Student: What is the target?

Tutor: It is a WSC-domain-containing protein from Pleosporomycetidae fungi, possibly just one portion of the full chain.

Student: Here is its sequence: MSTATTSSKATGPTALPTVSSYTHKGCYNETLGRTFAASSLTNNTGMTVEMCATYCTSYAWFGVEAGTQCYCGPYPRPGSGLVPAQNDCKTLCVGDKSEYCGATNKLNAYFSSDPDKVSKDPASPSQVGVYTYMGCIMDSPRLLSNKILASDSMSIETCIDLADAAGYQYAGLEYGRECWVGNSLLNPTSSAPASACNIPCKGSVGELCGAASRLSLYRRAPTVN

The starting design is a 63-residue minibinder: MEEVYEELKFYVEDFDGMDDAEAKEVLRYFFDKNDLSDEEMDEIAEKFGGRVGELVNEVKEEQ

Modelled complex:
């Protein structure tokens, strides 16, 4: 048994160089809108780089900040970037004093090139299976009355698969986790701005699943088109 | 009503990140899609209490 490495901790804390598929990319400034803006976690007693990596597993980027804060996102937002003094991000993680967790208004940023991680803003695919995207549509007054599924695993594909198997002409994603279906719309459509359907699907955060009273609406298209 | 209470909990989970105007918009959406009566809204307000109960009562009064 080699115990030469049991004195094992390097002198002083480090910015953990890798964690899971993520690699440390440096000390980044924070911005008013957040450098990584998709999701966050604060843990005042237990934050570690590893905890943040696990929390942010759906995203290509995460950053740890101020010893206690974890931020996830598909990319660092415009205006953020490496700070000139890379030794600025030396606040210890409250949950592991051998690691750095950024600093006040600065993050130790991590990136993964894993293609399964979300690296772009969430979007509404123009076509899913035999269904074509109709836009972000007002759902007041109600357009579809059959909520065929509500699930924290919701994705556009899940909703479309259910609609297709049951033979429905319309499928709509609403409020991040709801799949509504029907063979006709109960009222005339009225378009909302695309930005009004801004809630990511709970089961696929790279996709948009409507919002309150806003459907990401899909209609069955001819198979060959 | 028990199914309604369970469903509403999924919406209420988001309220901590919302101001009152945003949370009331979500409640209006929920009430509309469930076609709730004033009496049912009163039951919800009593069941949930606190901030949620107050917002339910505000939405009801704005009808």

What is the site like?

Tutor: It spans strands and loops, mixing acidic residues (Asp139, Asp152, Glu174, Glu178), basic ones (Arg142, Lys147, Arg177, Lys202) and the aromatics Tyr175 and Trp180. All structures here are computed, and each substitution's effect is inferred from those predictions rather than measured. The starting design is our baseline, and it has no reliable placement on the target, so its contacts are unknown.

Student: The first trial puts glutamate in place of Asp35, in a binder loop. Does that improve complementarity?

Tutor: No, predicted binding is about the same. The longer side chain keeps the charge, and the binder's position remains uncertain.

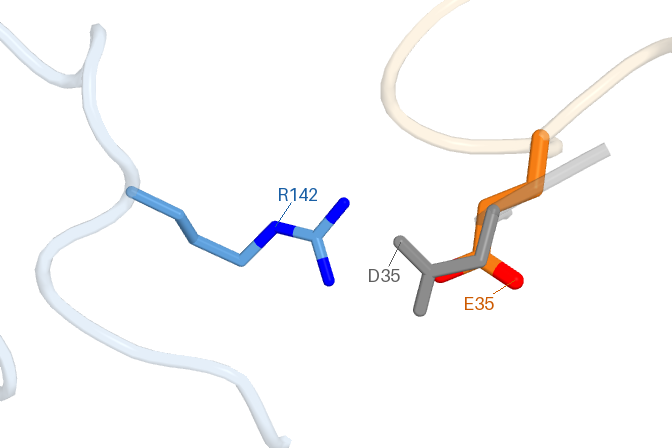
Glutamate in place of Asp35 near target Arg142, with the old side chain gray, the new one orange and target residues blue, as in all close-ups. Only one of the repeated predictions is pictured each time, with dashes for its possible hydrogen bonds; some don't hold up in repeat predictions, and the text doesn't count them.

Student: Describe binding with glutamine in place of Glu7, in the binder's first helix, and histidine in place of Asp35.

Tutor: It is predicted to be weaker than the baseline's. Two negative charges are gone, but without a dependable pose neither loss can be tied to a contact.

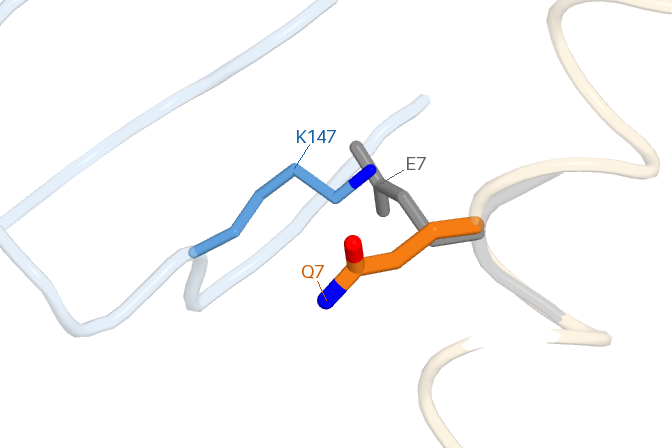
Glutamine in place of Glu7 with target Lys147, the old binder laid onto the new pose.

Student: Briefly: glutamine in place of Glu7 alone, and binding?

Tutor: It impairs predicted binding. The binder is still unplaced, but since glutamine is nearly glutamate's shape, the charge may matter.

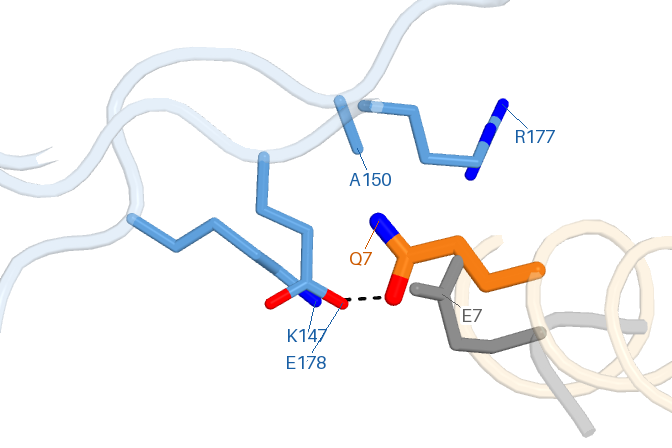
Glutamine in place of Glu7, with target Lys147, Ala150, Arg177 and Glu178.

Student: Should I prioritize methionine in place of Phe10, in the first helix, with alanine in place of Tyr29, in the second?

Tutor: No, expected binding falls. Two aromatic rings disappear together, and no trustworthy pose shows which mattered.

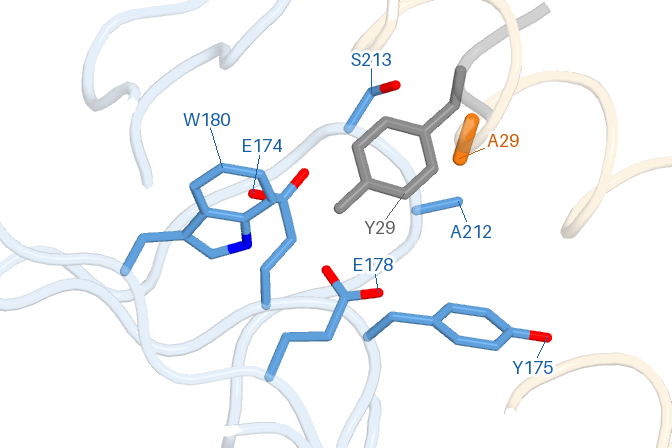
Alanine in place of Tyr29, with target residues including Glu174, Tyr175 and Glu178.

Student: Assess tryptophan in place of Tyr11, in the first helix, with arginine in place of Lys33, in the second.

Tutor: That variant is predicted to lose affinity. Both side chains grow, but the docking stays too uncertain to explain the loss.

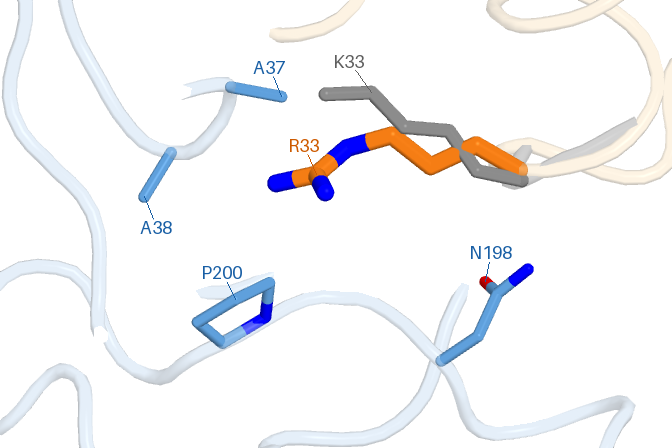
Arginine in place of Lys33 with target Ala37, Ala38, Asn198 and Pro200, the old binder laid onto the new pose.

Student: With glutamate in place of both Asp14, in the first helix, and Asp35, how does the binder compare?

Tutor: It is modelled to bind worse, again without a settled pose. The substitution at 35 was neutral alone, so suspicion falls on the extra length at 14.

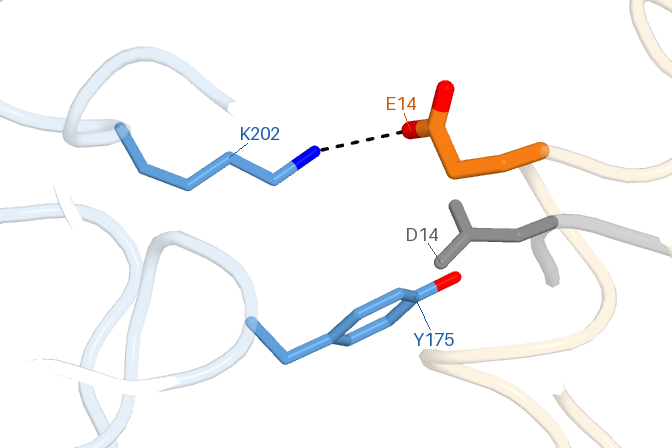
Glutamate in place of Asp14, with target Tyr175 and Lys202.

Student: Does tyrosine in place of Met18, in the loop between those helices, improve the fit?

Tutor: No, predicted binding worsens. A rigid ring replaces a flexible chain, but there are no reliable contacts to say why that hurts.

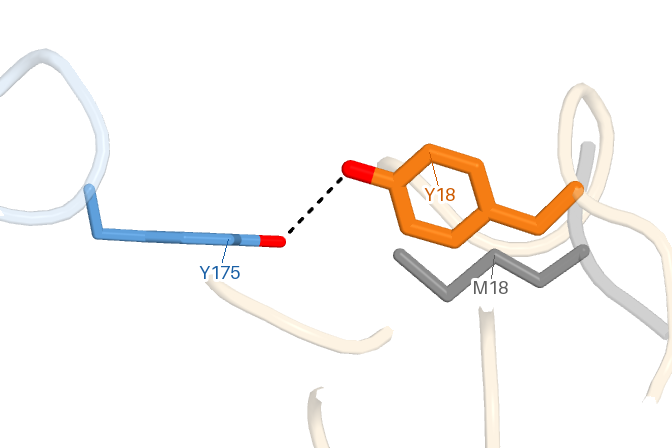
Tyrosine in place of Met18, with target Tyr175.

Student: Describe the variant with aspartate in place of Glu7 and leucine in place of Tyr11.

Tutor: It is expected to bind more weakly than the baseline, and remains unplaced. Either the shorter acid or the missing phenol ring could be responsible.

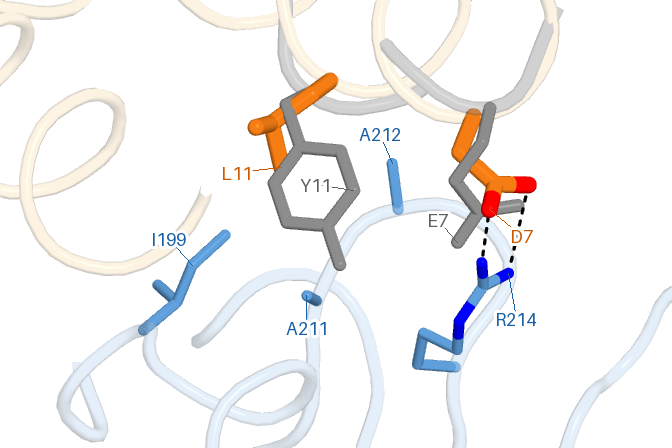
Aspartate and leucine in place of Glu7 and Tyr11 with target Ile199, Ala211, Ala212 and Arg214, the old binder laid onto the new pose.

Student: And, briefly, aspartate in place of Glu7 with tryptophan in place of Tyr29?

Tutor: They impair computed binding. No clear pose emerges, and the shorter acid and larger ring cannot be judged separately.

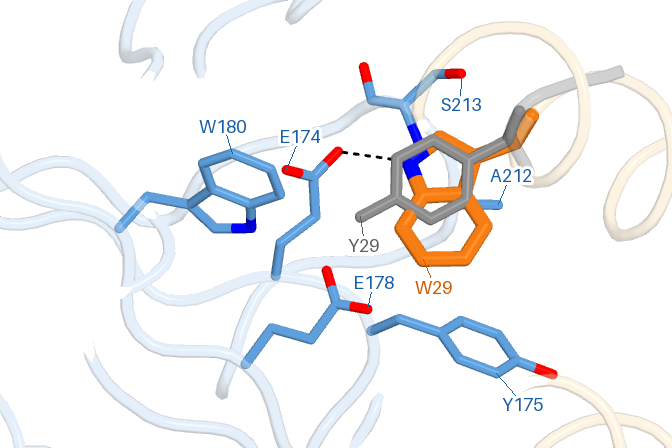
Tryptophan in place of Tyr29, with target residues including Glu174, Glu178 and Trp180.

Student: Should I prioritize tyrosine in place of both Glu7 and Met18?

Tutor: No, predicted binding falls, with the placement still unresolved. Tyrosine at 18 was already unfavorable alone, so this says little about position 7.

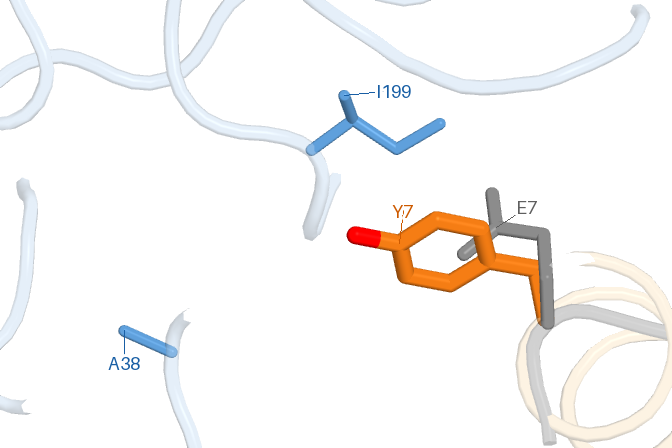
Tyrosine in place of Glu7 with target Ala38 and Ile199, the old binder laid onto the new pose.

Student: Is histidine in place of Tyr29 likely to gain or lose affinity?

Tutor: It is predicted to gain a great deal, and becomes the baseline. The binder now has a defined pose. His29 hydrogen-bonds to the target's Glu174, Glu178 and Ser213 backbone, and rests against both glutamates and Ala212. A compact ring with two nitrogens probably suits this acidic spot, since either can donate a hydrogen bond when protonated.

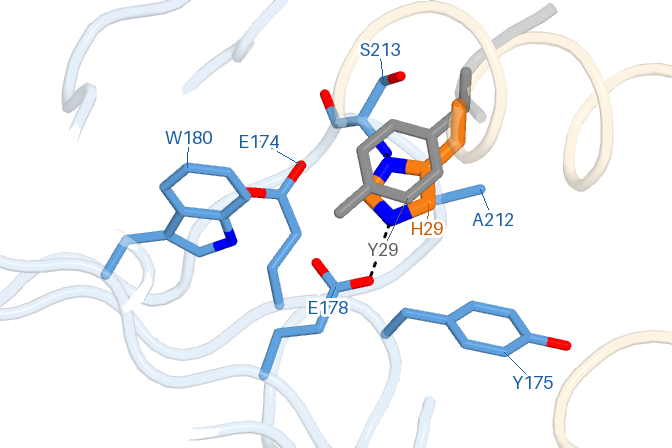
Histidine in place of Tyr29, with target residues including Glu174, Glu178, Ala212 and Ser213.

Student: In this baseline, binder Glu7 forms a salt bridge with target Arg177. How does lysine in place of Glu7 compare?

Tutor: It is predicted to bind far worse, and the defined pose is lost. Reversing the charge presumably turns attraction to Arg177 into repulsion, which fits the earlier setback with neutral glutamine.

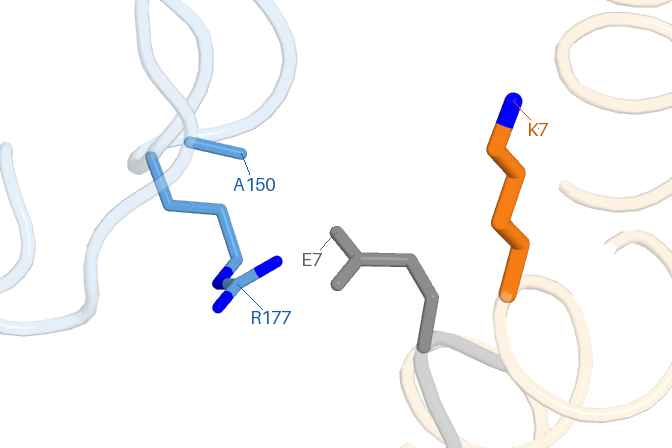
Lysine in place of Glu7, with target Ala150 and Arg177.

Student: Binder Tyr11 lies against target Tyr175 and Arg177 and hydrogen-bonds to Glu178, while His29 engages the two glutamates. Does phenylalanine in place of Tyr11, with tyrosine in place of His29, improve complementarity?

Tutor: No, modelled binding worsens sharply. Phe11, lacking the hydroxyl, keeps only Tyr175. Tyr29 still bonds to both glutamates, but not to the Ser213 backbone. Binder Glu7 trades Arg177 for Lys147 and approaches the like-charged Glu178, while binder Lys33 loses its salt bridge to Asp139 and nears Lys147. The interface seems to shift unfavorably, though neither substitution can be singled out.

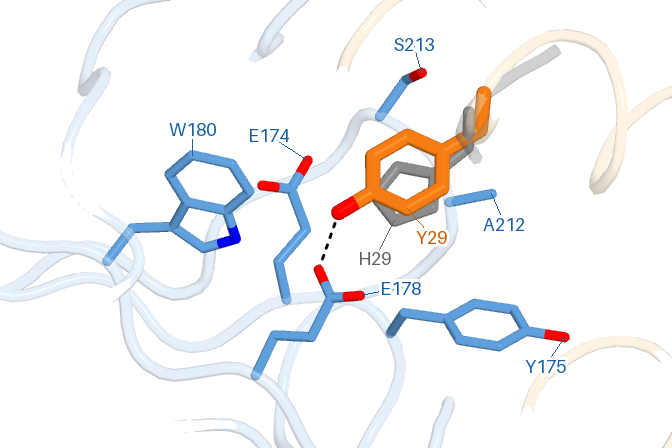
Tyrosine in place of His29, with target residues including Glu174, Tyr175, Glu178 and Ser213.

Student: Glu25, in the binder's second helix, only grazes target Ala212, Ser213 and Arg214. Describe binding with tyrosine in place of Glu25 and, again, phenylalanine in place of Tyr11.

Tutor: It is predicted to be much weaker, with no dependable pose. Both variants carrying Phe11 fare badly, which suggests the hydroxyl matters, but that substitution is never tested alone.

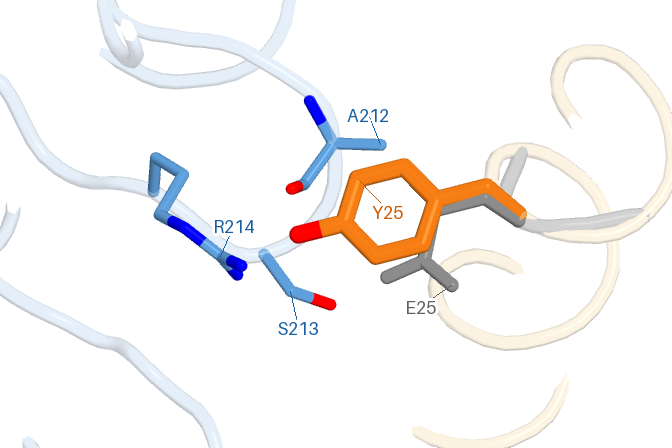
Tyrosine in place of Glu25 with target Ala212, Ser213 and Arg214, the variant laid onto the earlier design's pose.

Student: Binder Asp14 hydrogen-bonds to target Tyr175 and pairs with Lys202. Briefly: tryptophan in place of Asp14?

Tutor: It greatly impairs predicted binding, and the placement becomes uncertain. A bulky neutral ring cannot make that salt bridge. Given the earlier glutamate variant, this position probably favors a short acid.

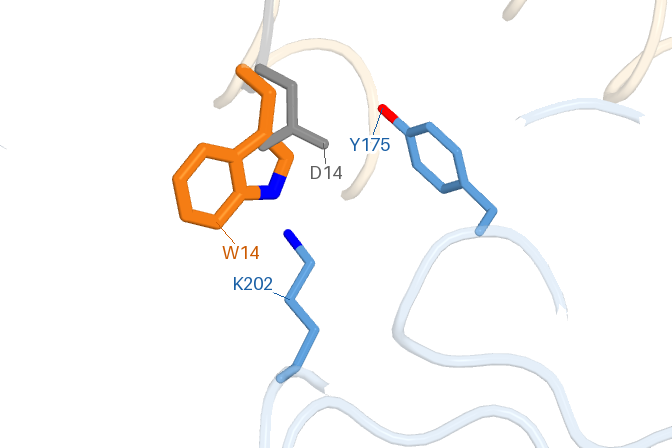
Tryptophan in place of Asp14 with target Tyr175 and Lys202, the variant laid onto the earlier design's pose.

Student: Binder Phe10 sits against target Asp152 and Arg177, while Glu13, in the same helix, has no consistent partner. Should I prioritize histidine in place of Phe10 with serine in place of Glu13?

Tutor: Yes, expected binding rises, and both join His29 in the baseline. His10 keeps the packing and adds hydrogen bonds to Asp152 and Arg177, plausibly because its ring can both donate and accept. Ser13 has no lasting contact, although its share of the gain cannot be separated out.

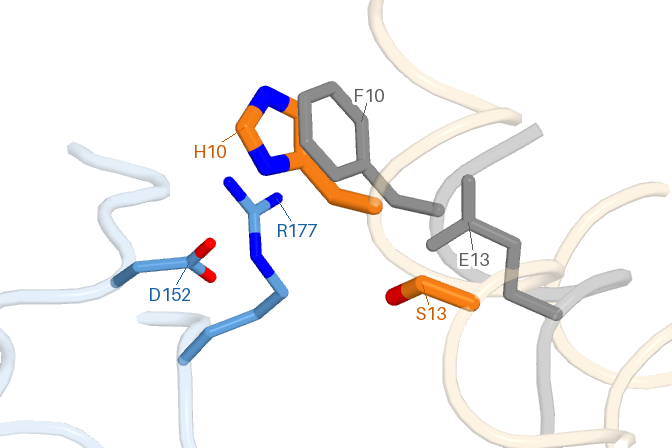
Histidine in place of Phe10 and serine in place of Glu13, with target Asp152 and Arg177.

Student: In the binder's second helix, Glu25 now just brushes target Ala212, and Asn34 brushes Lys147. Assess lysine in place of Glu25 with glutamate in place of Asn34.

Tutor: Predicted affinity roughly holds, so the baseline stays. Lys25 remains marginal. Glu34 gains a salt bridge to Lys147, but binder Lys33 loses its hydrogen bond to the Asp139 backbone, and the two effects may cancel.

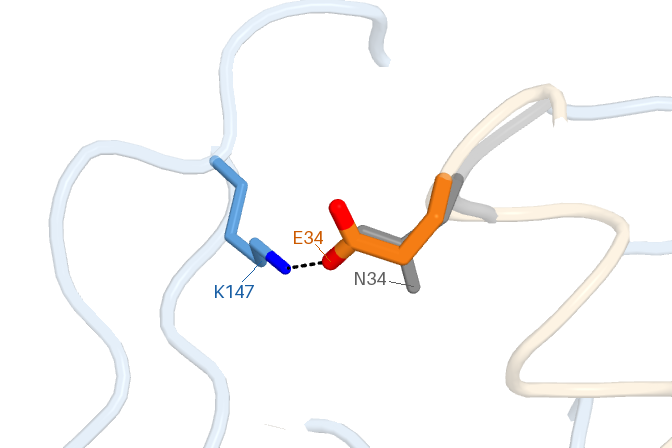
Glutamate in place of Asn34, with target Lys147.

Student: His29 currently rests on Glu174 and Ala212 and bonds to Glu178 and the Ser213 backbone. With only tyrosine in place of His29, how does the binder compare?

Tutor: It is predicted to bind worse. Tyrosine touches more of the target, including Tyr175, and keeps the Glu178 bond, but loses the one to Ser213. Binder His10 also loses its packing on Asp152, and Lys33 its backbone bond to Asp139. The larger ring may nudge both helices out of their best fit.

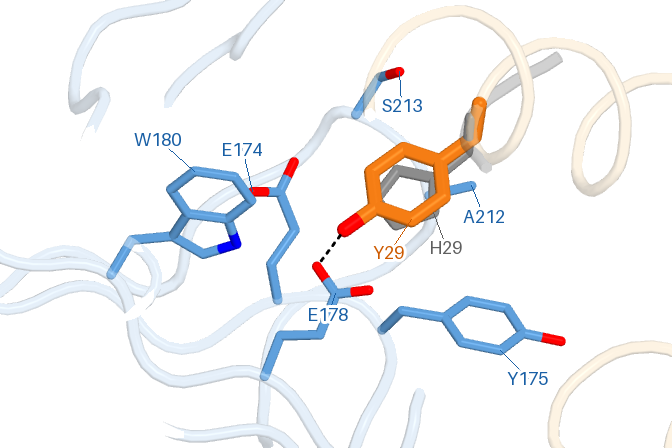
Tyrosine in place of His29, with target Glu174, Tyr175, Glu178, Trp180, Ala212 and Ser213.

Student: Which design is best overall?

Tutor: The one carrying His10, Ser13 and His29, which has a confidently modelled interface and far better predicted binding than the start: MEEVYEELKHYVSDFDGMDDAEAKEVLRHFFDKNDLSDEEMDEIAEKFGGRVGELVNEVKEEQ

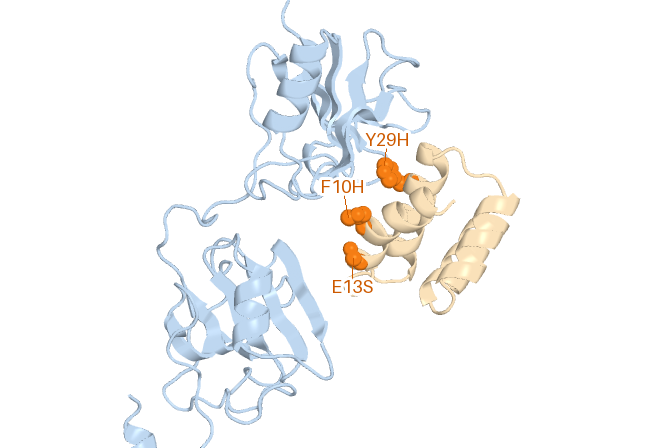
The whole final complex, with the target pale blue, the binder pale orange and side chains that differ from the start as orange spheres.

Student: So what does this target want from a binder?

Tutor: The predictions favor two helices whose polar rings and charges match the site. Best supported is histidine at binder position 29, beside Glu174, Glu178 and the Ser213 backbone. The first helix offers glutamate at 7 for Arg177, histidine at 10 for Asp152 and Arg177, tyrosine at 11 for Tyr175, Arg177 and Glu178, and aspartate at 14 for Tyr175 and Lys202.

Other contacts are less well tested. Binder Val26 lies against Tyr175, Lys33 pairs with Asp139 and Glu174 and rests on Trp180, and Asp35 and the Asp32 backbone engage Arg142.

The predictions disfavor neutralizing or reversing the charge at 7, tryptophan at 14, tyrosine at 18 or 29, and probably removing the hydroxyl at 11. An extra contact need not help if it costs others nearby.